# A nanobody against a DUF3224 protein

The binder covers a patch of strands and neighbouring loops on its target, a DUF3224 domain-containing protein from Actinomycetota. This surface mixes nonpolar side chains, charged groups and exposed backbone. The binder is a nanobody, which meets it with the loops CDR1, CDR2 and CDR3. Every structure and every effect of a mutation described here is computed, not measured.

Target sequence: MRSTAAPDVLPSPFALTMPTEGVIMTDTADRIHATGHIEVRSYEPAPYDEPSDGPTLVEIRVSETFSGDIQAEGSVRFLQSVRSDGSASFVGLERVTGSIGDRSGSFTLQDQGTLDGSTVSGIWFVIPRSGTGQLVGLRGEGGFTAQLGQNAEITLDYWFEE

Starting binder sequence: DVQLVESGGGLVQAGGSLRLSCAASGFTFRLYWMYWGRQAPGKGREWVSDINPNGKETYYASSVKGRFTISRDNAKNTLYLQMNNLKPEDTALYYCVKANSPFSTFDNDVWGQGTQVTVSS

Predicted complex (target, then binder):
Amino acid sequence: MRSTAAPDVLPSPFALTMPTEGVIMTDTADRIHATGHIEVRSYEPAPYDEPSDGPTLVEIRVSETFSGDIQAEGSVRFLQSVRSDGSASFVGLERVTGSIGDRSGSFTLQDQGTLDGSTVSGIWFVIPRSGTGQLVGLRGEGGFTAQLGQNAEITLDYWFEE
Amino acid sequence: DVQLVESGGGLVQAGGSLRLSCAASGFTFRLYWMYWGRQAPGKGREWVSDINPNGKETYYASSVKGRFTISRDNAKNTLYLQMNNLKPEDTALYYCVKANSPFSTFDNDVWGQGTQVTVSS
């Protein structure tokens, strides 16, 4: 399956499934592989466009706790397109506050993903120049997966820019 | 305020059937995963079955699969559990639950008051 439209720009997390072209910096930096889990603490969907035909658009406010290599609290707003069969596509912006390894601070993730059946899957990257505290210069990319009724499993391959 | 009111419990002989209903209000019912839980005397709460917002995806605990059917009517804000071939071990207080999240059950799920199901041999 081919990826959707690709912009003429530097590394994009939306092209991560095919590290074959574009500016991919995965092989030139010291990357640290982080793994962990997310437990959702609150989930507040709010439809904002409910046509009689076609998908419903929903804003979802979520708070969550990261555990594992990332120990933090997250606050995310998702925008979700929900089809009549219950499947969905979404994007989100998330502020994460806590620690990665022995460094503490905050950073922002840009998320995208899908819900199909009982499975959520997605990818994310650290928005450049969003790090604070000991996380200034943080970059990273990774993803998440979850099954119904289970905490999400997450990854982040991260590095620091000077 | 979220309100979940269960009904349809009662006394039934083994092999019999019951249909539980749950009237939901105080939230946009069609947007949430819903589930049934139960608690037998002297035991902890047990997840029984859940259903996604539009009703097309359903899941069951192994102990009830093939005997129980969860469904929902989003126009009536009502959740259902059809229970067939009931066994004495199904005796429990059955709860309608509004799930906090589709991906993890967190302590802030909202539970109804429950409806008693008693299955005699």

Numbering is sequential along each chain and follows no antibody scheme. Each candidate is made from the best design so far and compared with it, and a mutation is carried forward only where stated.

## Around the target's strand and acidic loops

Problem: Binder N100, in CDR3, hydrogen-bonds to the backbone of target R41. What is the verdict on N100→W?

Solution: Very unfavourable; predicted binding drops sharply. The candidate has no reliable placement on the target. Tryptophan probably brings more bulk than the space beside this strand can hold.

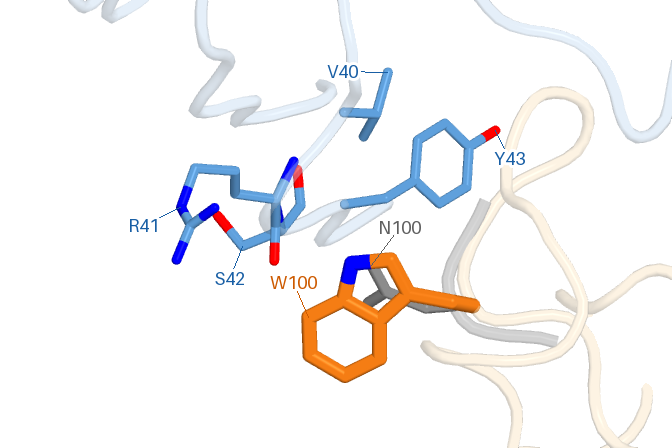
N100→W beside target V40, R41, S42 and Y43, with the old side chain gray, the new one orange and target residues blue. The close-ups each come from a single predicted structure, whose polar contacts are dashed; the description keeps to bonds found in a majority of the models.

Problem: Binder K56, in CDR2, only grazes target S84 and D85. Is K56→M better, worse or the same?

Solution: About the same, by prediction. Methionine brushes the same residues, which suggests that lysine's positive charge adds little despite the nearby acid.

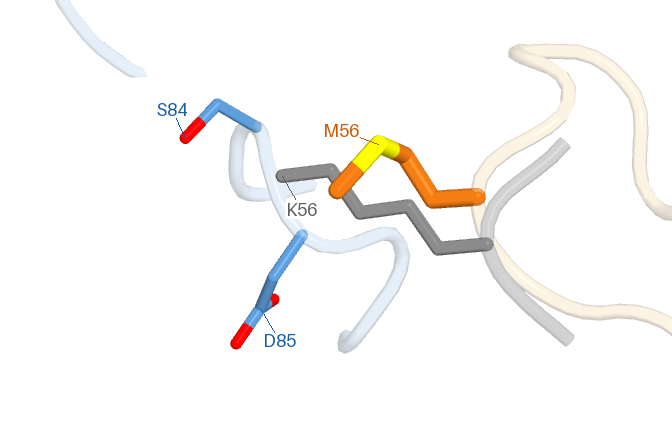
K56→M beside target S84 and D85.

Problem: Binder R30, in CDR1, forms a salt bridge with target E50. Does R30→I tighten or loosen the modelled complex?

Solution: It loosens the complex, and the binder's position becomes uncertain. Isoleucine cannot pair with a carboxylate, so losing the salt bridge is the likely cost.

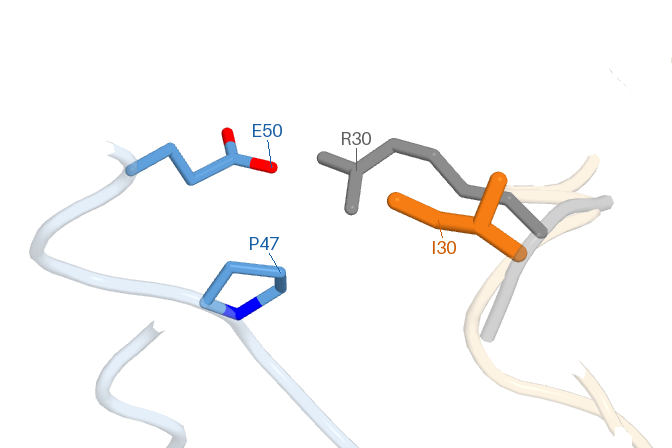
R30→I laid onto the earlier design's pose, with target P47 and E50.

Problem: Binder N54 hydrogen-bonds to the backbone of target S84, while binder F106 has no consistent partner. Gain, loss or no change from N54→Y with F106→Q?

Solution: A predicted loss, with no dependable structure from which to read new contacts. Tyrosine may fit poorly where the short amide meets the loop, but either mutation could be responsible.

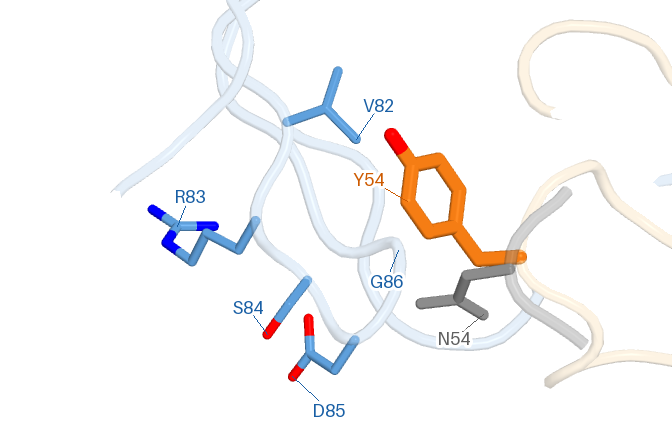
N54→Y beside target V82 through G86.

Problem: Binder F103 rests against target V120 and A146, and shares a backbone-to-backbone hydrogen bond with target Q150. How would you judge F103→M?

Solution: Neutral; predicted binding is roughly flat. Methionine keeps V120 and A146 and reaches target V40, though the Q150 bond is gone. Elsewhere, binder W33 meets target S118, binder Y59 meets target G117, and binder N52 bonds to the backbone of target D85. A flexible nonpolar chain seems able to replace the ring, with gains and losses balancing.

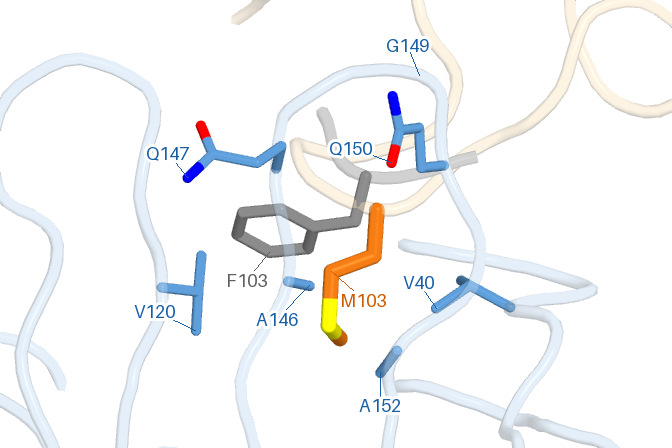
F103→M among target residues including V40, V120, A146 and Q150.

Problem: Binder K56 lies just within reach of target S84 and D85. Is K56→D better than the best design so far, worse or the same?

Solution: Worse in the prediction, which cannot place the binder with confidence. A carboxylate this close to target D85 plausibly causes repulsion.

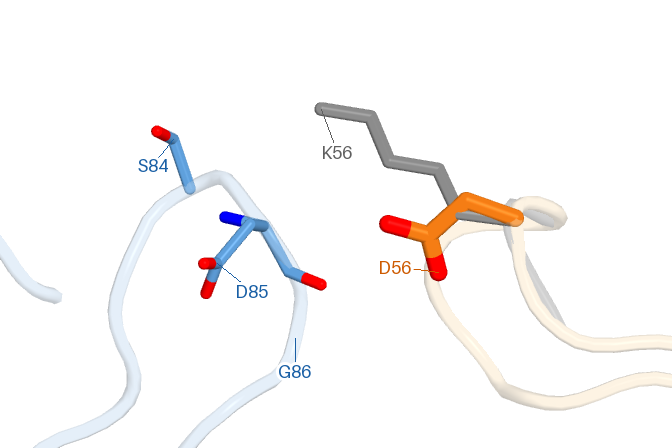
K56→D laid onto the earlier design's pose, with target S84, D85 and G86.

Problem: Binder L31, in CDR1, lies against target P45 and P47. Is the modelled complex tighter or looser with L31→I?

Solution: Looser, and the new contacts cannot be trusted. Isoleucine matches leucine in size but branches nearer the backbone, so the fit against these proline rings probably depends on shape.

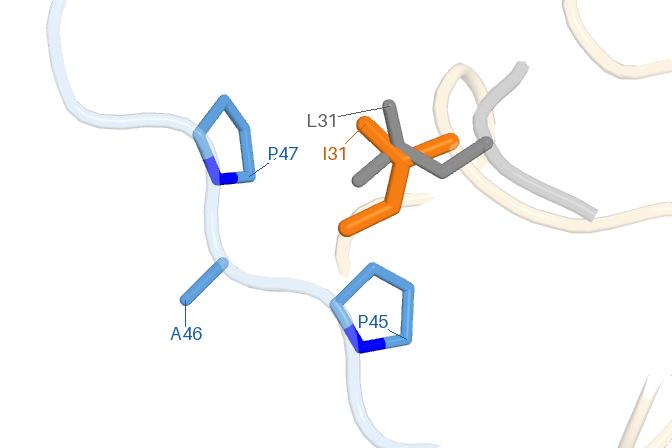
L31→I beside target P45, A46 and P47.

Problem: Binder K56 makes only glancing contact with target S84 and D85. Does K56→A bring a gain, a loss or no change?

Solution: A predicted gain, and the mutation is carried forward. Alanine settles against target D85. Since methionine changes little and aspartate hurts, a side chain that is both small and uncharged seems to suit this loop.

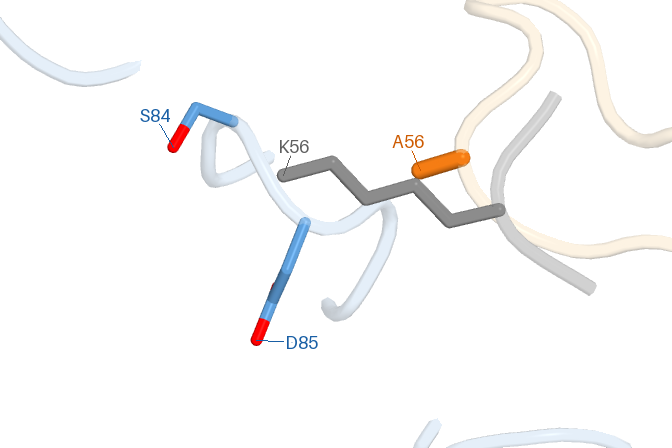
K56→A beside target S84 and D85.

Problem: Nearby, binder N54 makes its hydrogen bond to the backbone of target S84. What verdict does N54→S earn?

Solution: Strongly unfavourable; expected binding falls steeply, and no clear binding arrangement emerges. Serine can form hydrogen bonds too, but it may be too short to replace the one asparagine makes.

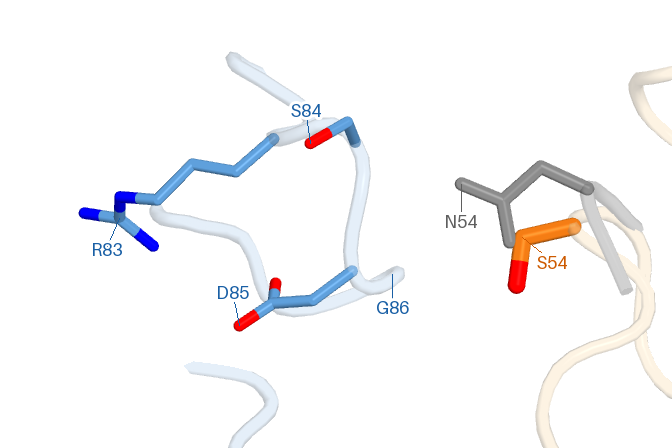
N54→S beside target R83, S84, D85 and G86.

## Where CDR3 meets the strand

Problem: Binder S104 lightly brushes target G149. Does S104→T leave the design better, worse or the same?

Solution: Far worse by prediction, with the binder's placement in doubt. The faint original contact does not explain so large an effect. Threonine's extra methyl group might crowd the interface or alter the shape of CDR3.

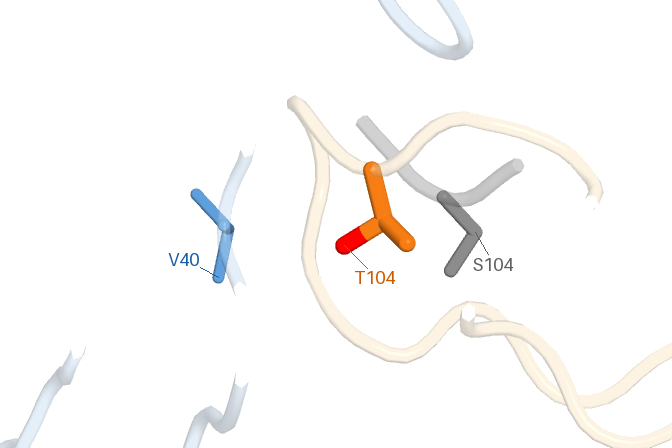
S104→T beside target V40.

Problem: In the best design so far, binder N100 only skims target V40, R41, S42 and Y43. Does N100→T tighten or loosen the computed complex?

Solution: It tightens the complex, and the mutation is kept. Threonine sits against target S42. Its compact, partly nonpolar side chain probably fits the strand more closely than the amide, without tryptophan's bulk.

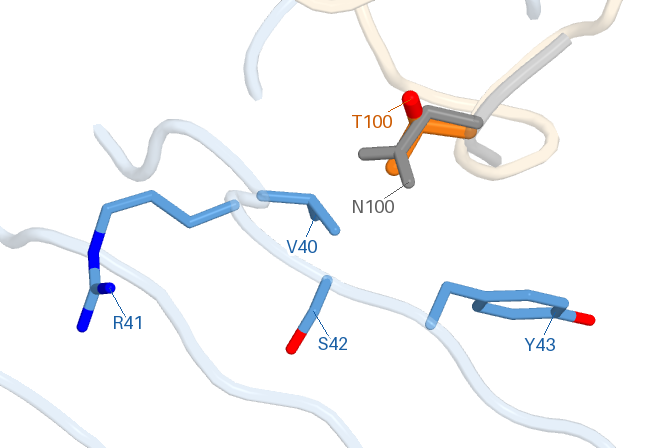
N100→T beside target V40, R41, S42 and Y43.

Problem: Binder S101 is tucked against target V40 and Y43. Gain, loss or no change from S101→Y?

Solution: A large predicted loss. No trustworthy arrangement of the complex results, and the likely reason is that an aromatic ring overfills the space serine occupies.

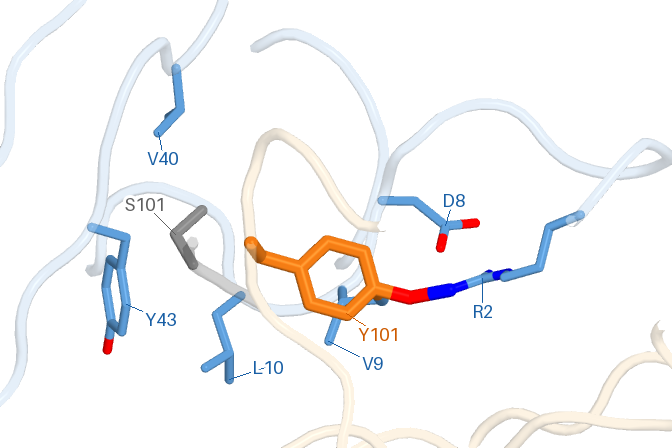
S101→Y with target V40 and Y43, along with R2, D8, V9 and L10.

Problem: Binder T100 contacts target S42. What is your verdict on T100→L?

Solution: Favourable; predicted binding rises, and leucine is carried forward in place of threonine. It spreads across target V40, R41, S42 and Y43. Binder D50 also gains contact with target L148, and binder F103 with target T119, while binder N108 loses a hydrogen bond to the backbone of target V40. A medium-sized nonpolar side chain appears to cover more of the strand while still fitting.

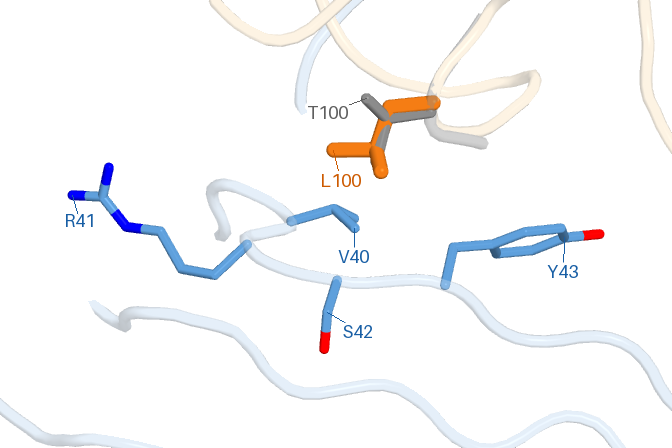
T100→L beside target V40, R41, S42 and Y43.

## CDR3 and the flanking contacts

Problem: Binder E57 sits near the like-charged target D85, and binder F106 now touches target M1. Is a candidate with E57→A and F106→R better, worse or the same?

Solution: Better, as predicted, and both mutations are kept. A57 just grazes D85. R106 lies against target G149 and hydrogen-bonds to its backbone, and binder T105 gains a backbone hydrogen bond with target N151. Relief of charge repulsion and the new bonds could each help, but this candidate cannot separate them.

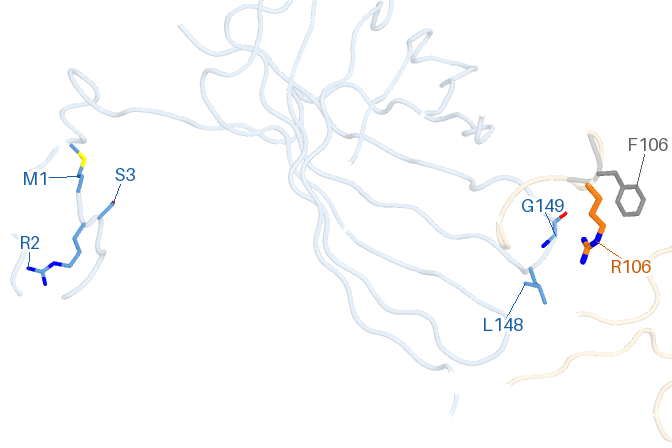
F106→R with target M1, R2, S3, L148 and G149.

Problem: Binder R30 pairs with target E50, while binder F103 nestles among target L115, T119, V120, A146, Q147 and L148. Do R30→K and F103→L together tighten or loosen the modelled complex?

Solution: They loosen it. Lysine scarcely reaches E50, and leucine retains only V120, A146 and L148. Binder S101 also loses contact with target V40, and binder T105 loses its bond to target N151. Both replacements keep the general chemistry but shorten the reach, and either or both may account for the decline.

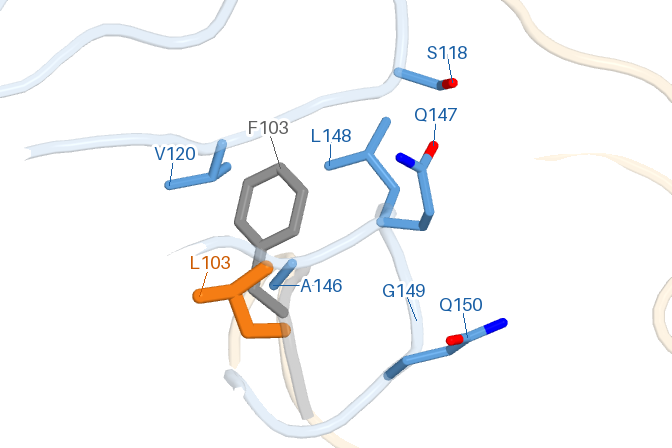
F103→L among target S118, V120 and A146 through Q150.

Problem: Binder R106 rests on target G149 and bonds to its backbone. Is R106→P a gain, a loss or no change?

Solution: Essentially no predicted change, so arginine stays. Proline makes only faint contact with G149 and cannot donate the hydrogen bond. That bond therefore seems dispensable here, perhaps because proline compensates by stiffening the loop.

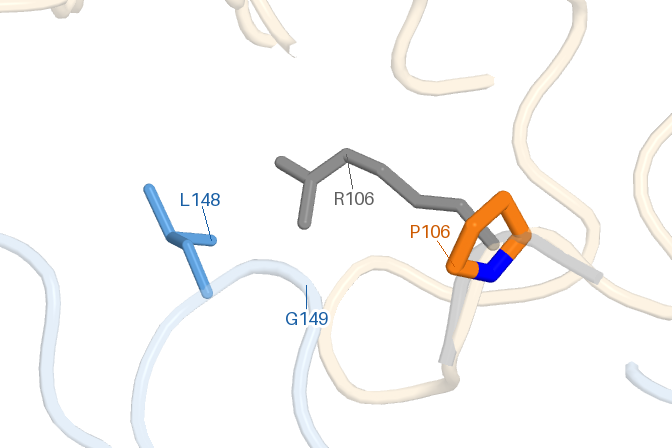
R106→P beside target L148 and G149.

Problem: Binder L100 now covers target V40, R41 and S42, and binder S101 touches target V40 and Y43. What is the verdict on L100→E with S101→M?

Solution: Unfavourable; computed binding goes down. E100 hydrogen-bonds to the backbone of Y43, and M101 keeps serine's partners. Binder Y32 gains contact with target Y43 as binder P102 loses it, binder F103 reaches target S118, and binder S104 bonds to the backbone of target V40. The new bonds may not repay the loss of leucine's nonpolar cover, although methionine's size could also be at fault.

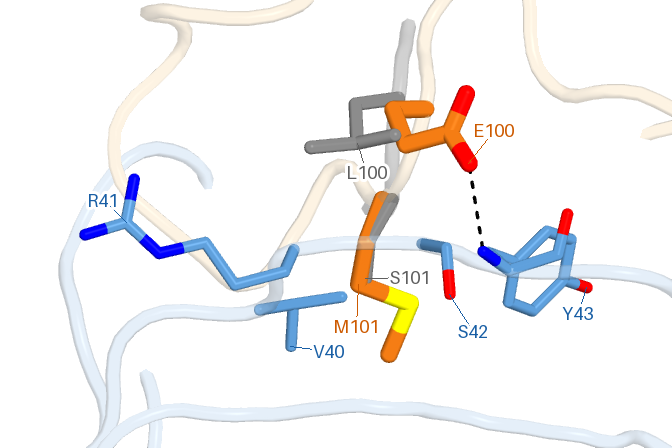
L100→E and S101→M beside target V40, R41, S42 and Y43.

Problem: Binder R106 still touches target G149 and hydrogen-bonds to it. Is R106→N better, worse or the same?

Solution: Far worse in the prediction. Asparagine keeps no consistent contact with the target. The missing bond alone cannot explain this, because proline lacks it too. Asparagine may offer neither arginine's reach nor proline's rigidity.

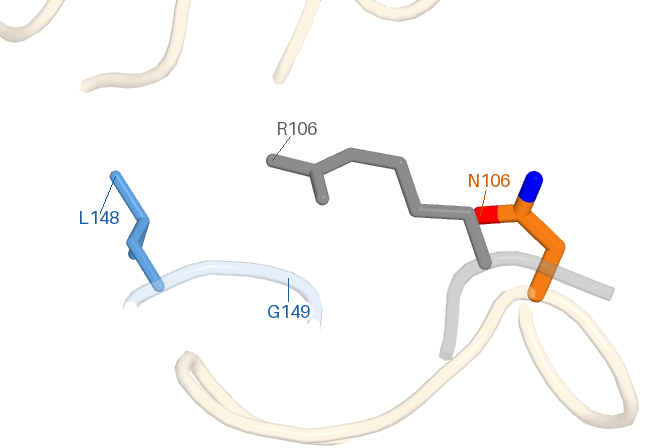
R106→N beside target L148 and G149.

## The whole interface

The best design overall carries K56→A, E57→A, N100→L (by way of threonine) and F106→R. It is predicted to bind far better than the starting design, and its interface is modelled with confidence.

Final binder sequence: DVQLVESGGGLVQAGGSLRLSCAASGFTFRLYWMYWGRQAPGKGREWVSDINPNGAATYYASSVKGRFTISRDNAKNTLYLQMNNLKPEDTALYYCVKALSPFSTRDNDVWGQGTQVTVSS

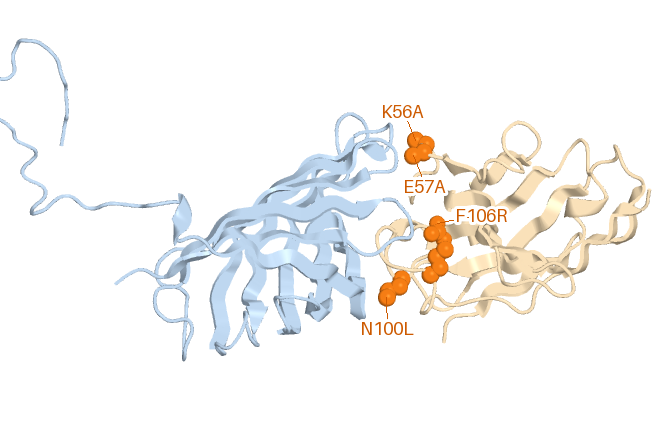
The whole final complex, with the target pale blue, the binder pale orange and the side chains that differ from the start as orange spheres.

The predictions favour a CDR3 that fits closely against both the target's V40 to Y43 strand and its L148 to N151 loop. Binder position 100 does best with a medium-sized nonpolar side chain: leucine beats threonine, which beats asparagine, while tryptophan fares very poorly. Small serines suit positions 101 and 104, where tyrosine and threonine, respectively, are very costly. Position 103 suits a sizeable nonpolar group against target V120 and A146, with methionine matching phenylalanine in the starting design. Position 106 accepts arginine or proline, but asparagine is best avoided.

On the flanks, the predictions favour binder R30 reaching target E50, binder L31 lying against target P45 and P47, and binder N54 bonding to the backbone of target S84. Binder Y32, W33 and Y59 add aromatic contacts, though no candidate tests them. Near target D85, the preference is for small, uncharged binder side chains and against acids, shown directly at position 56 and only as part of a pair at 57.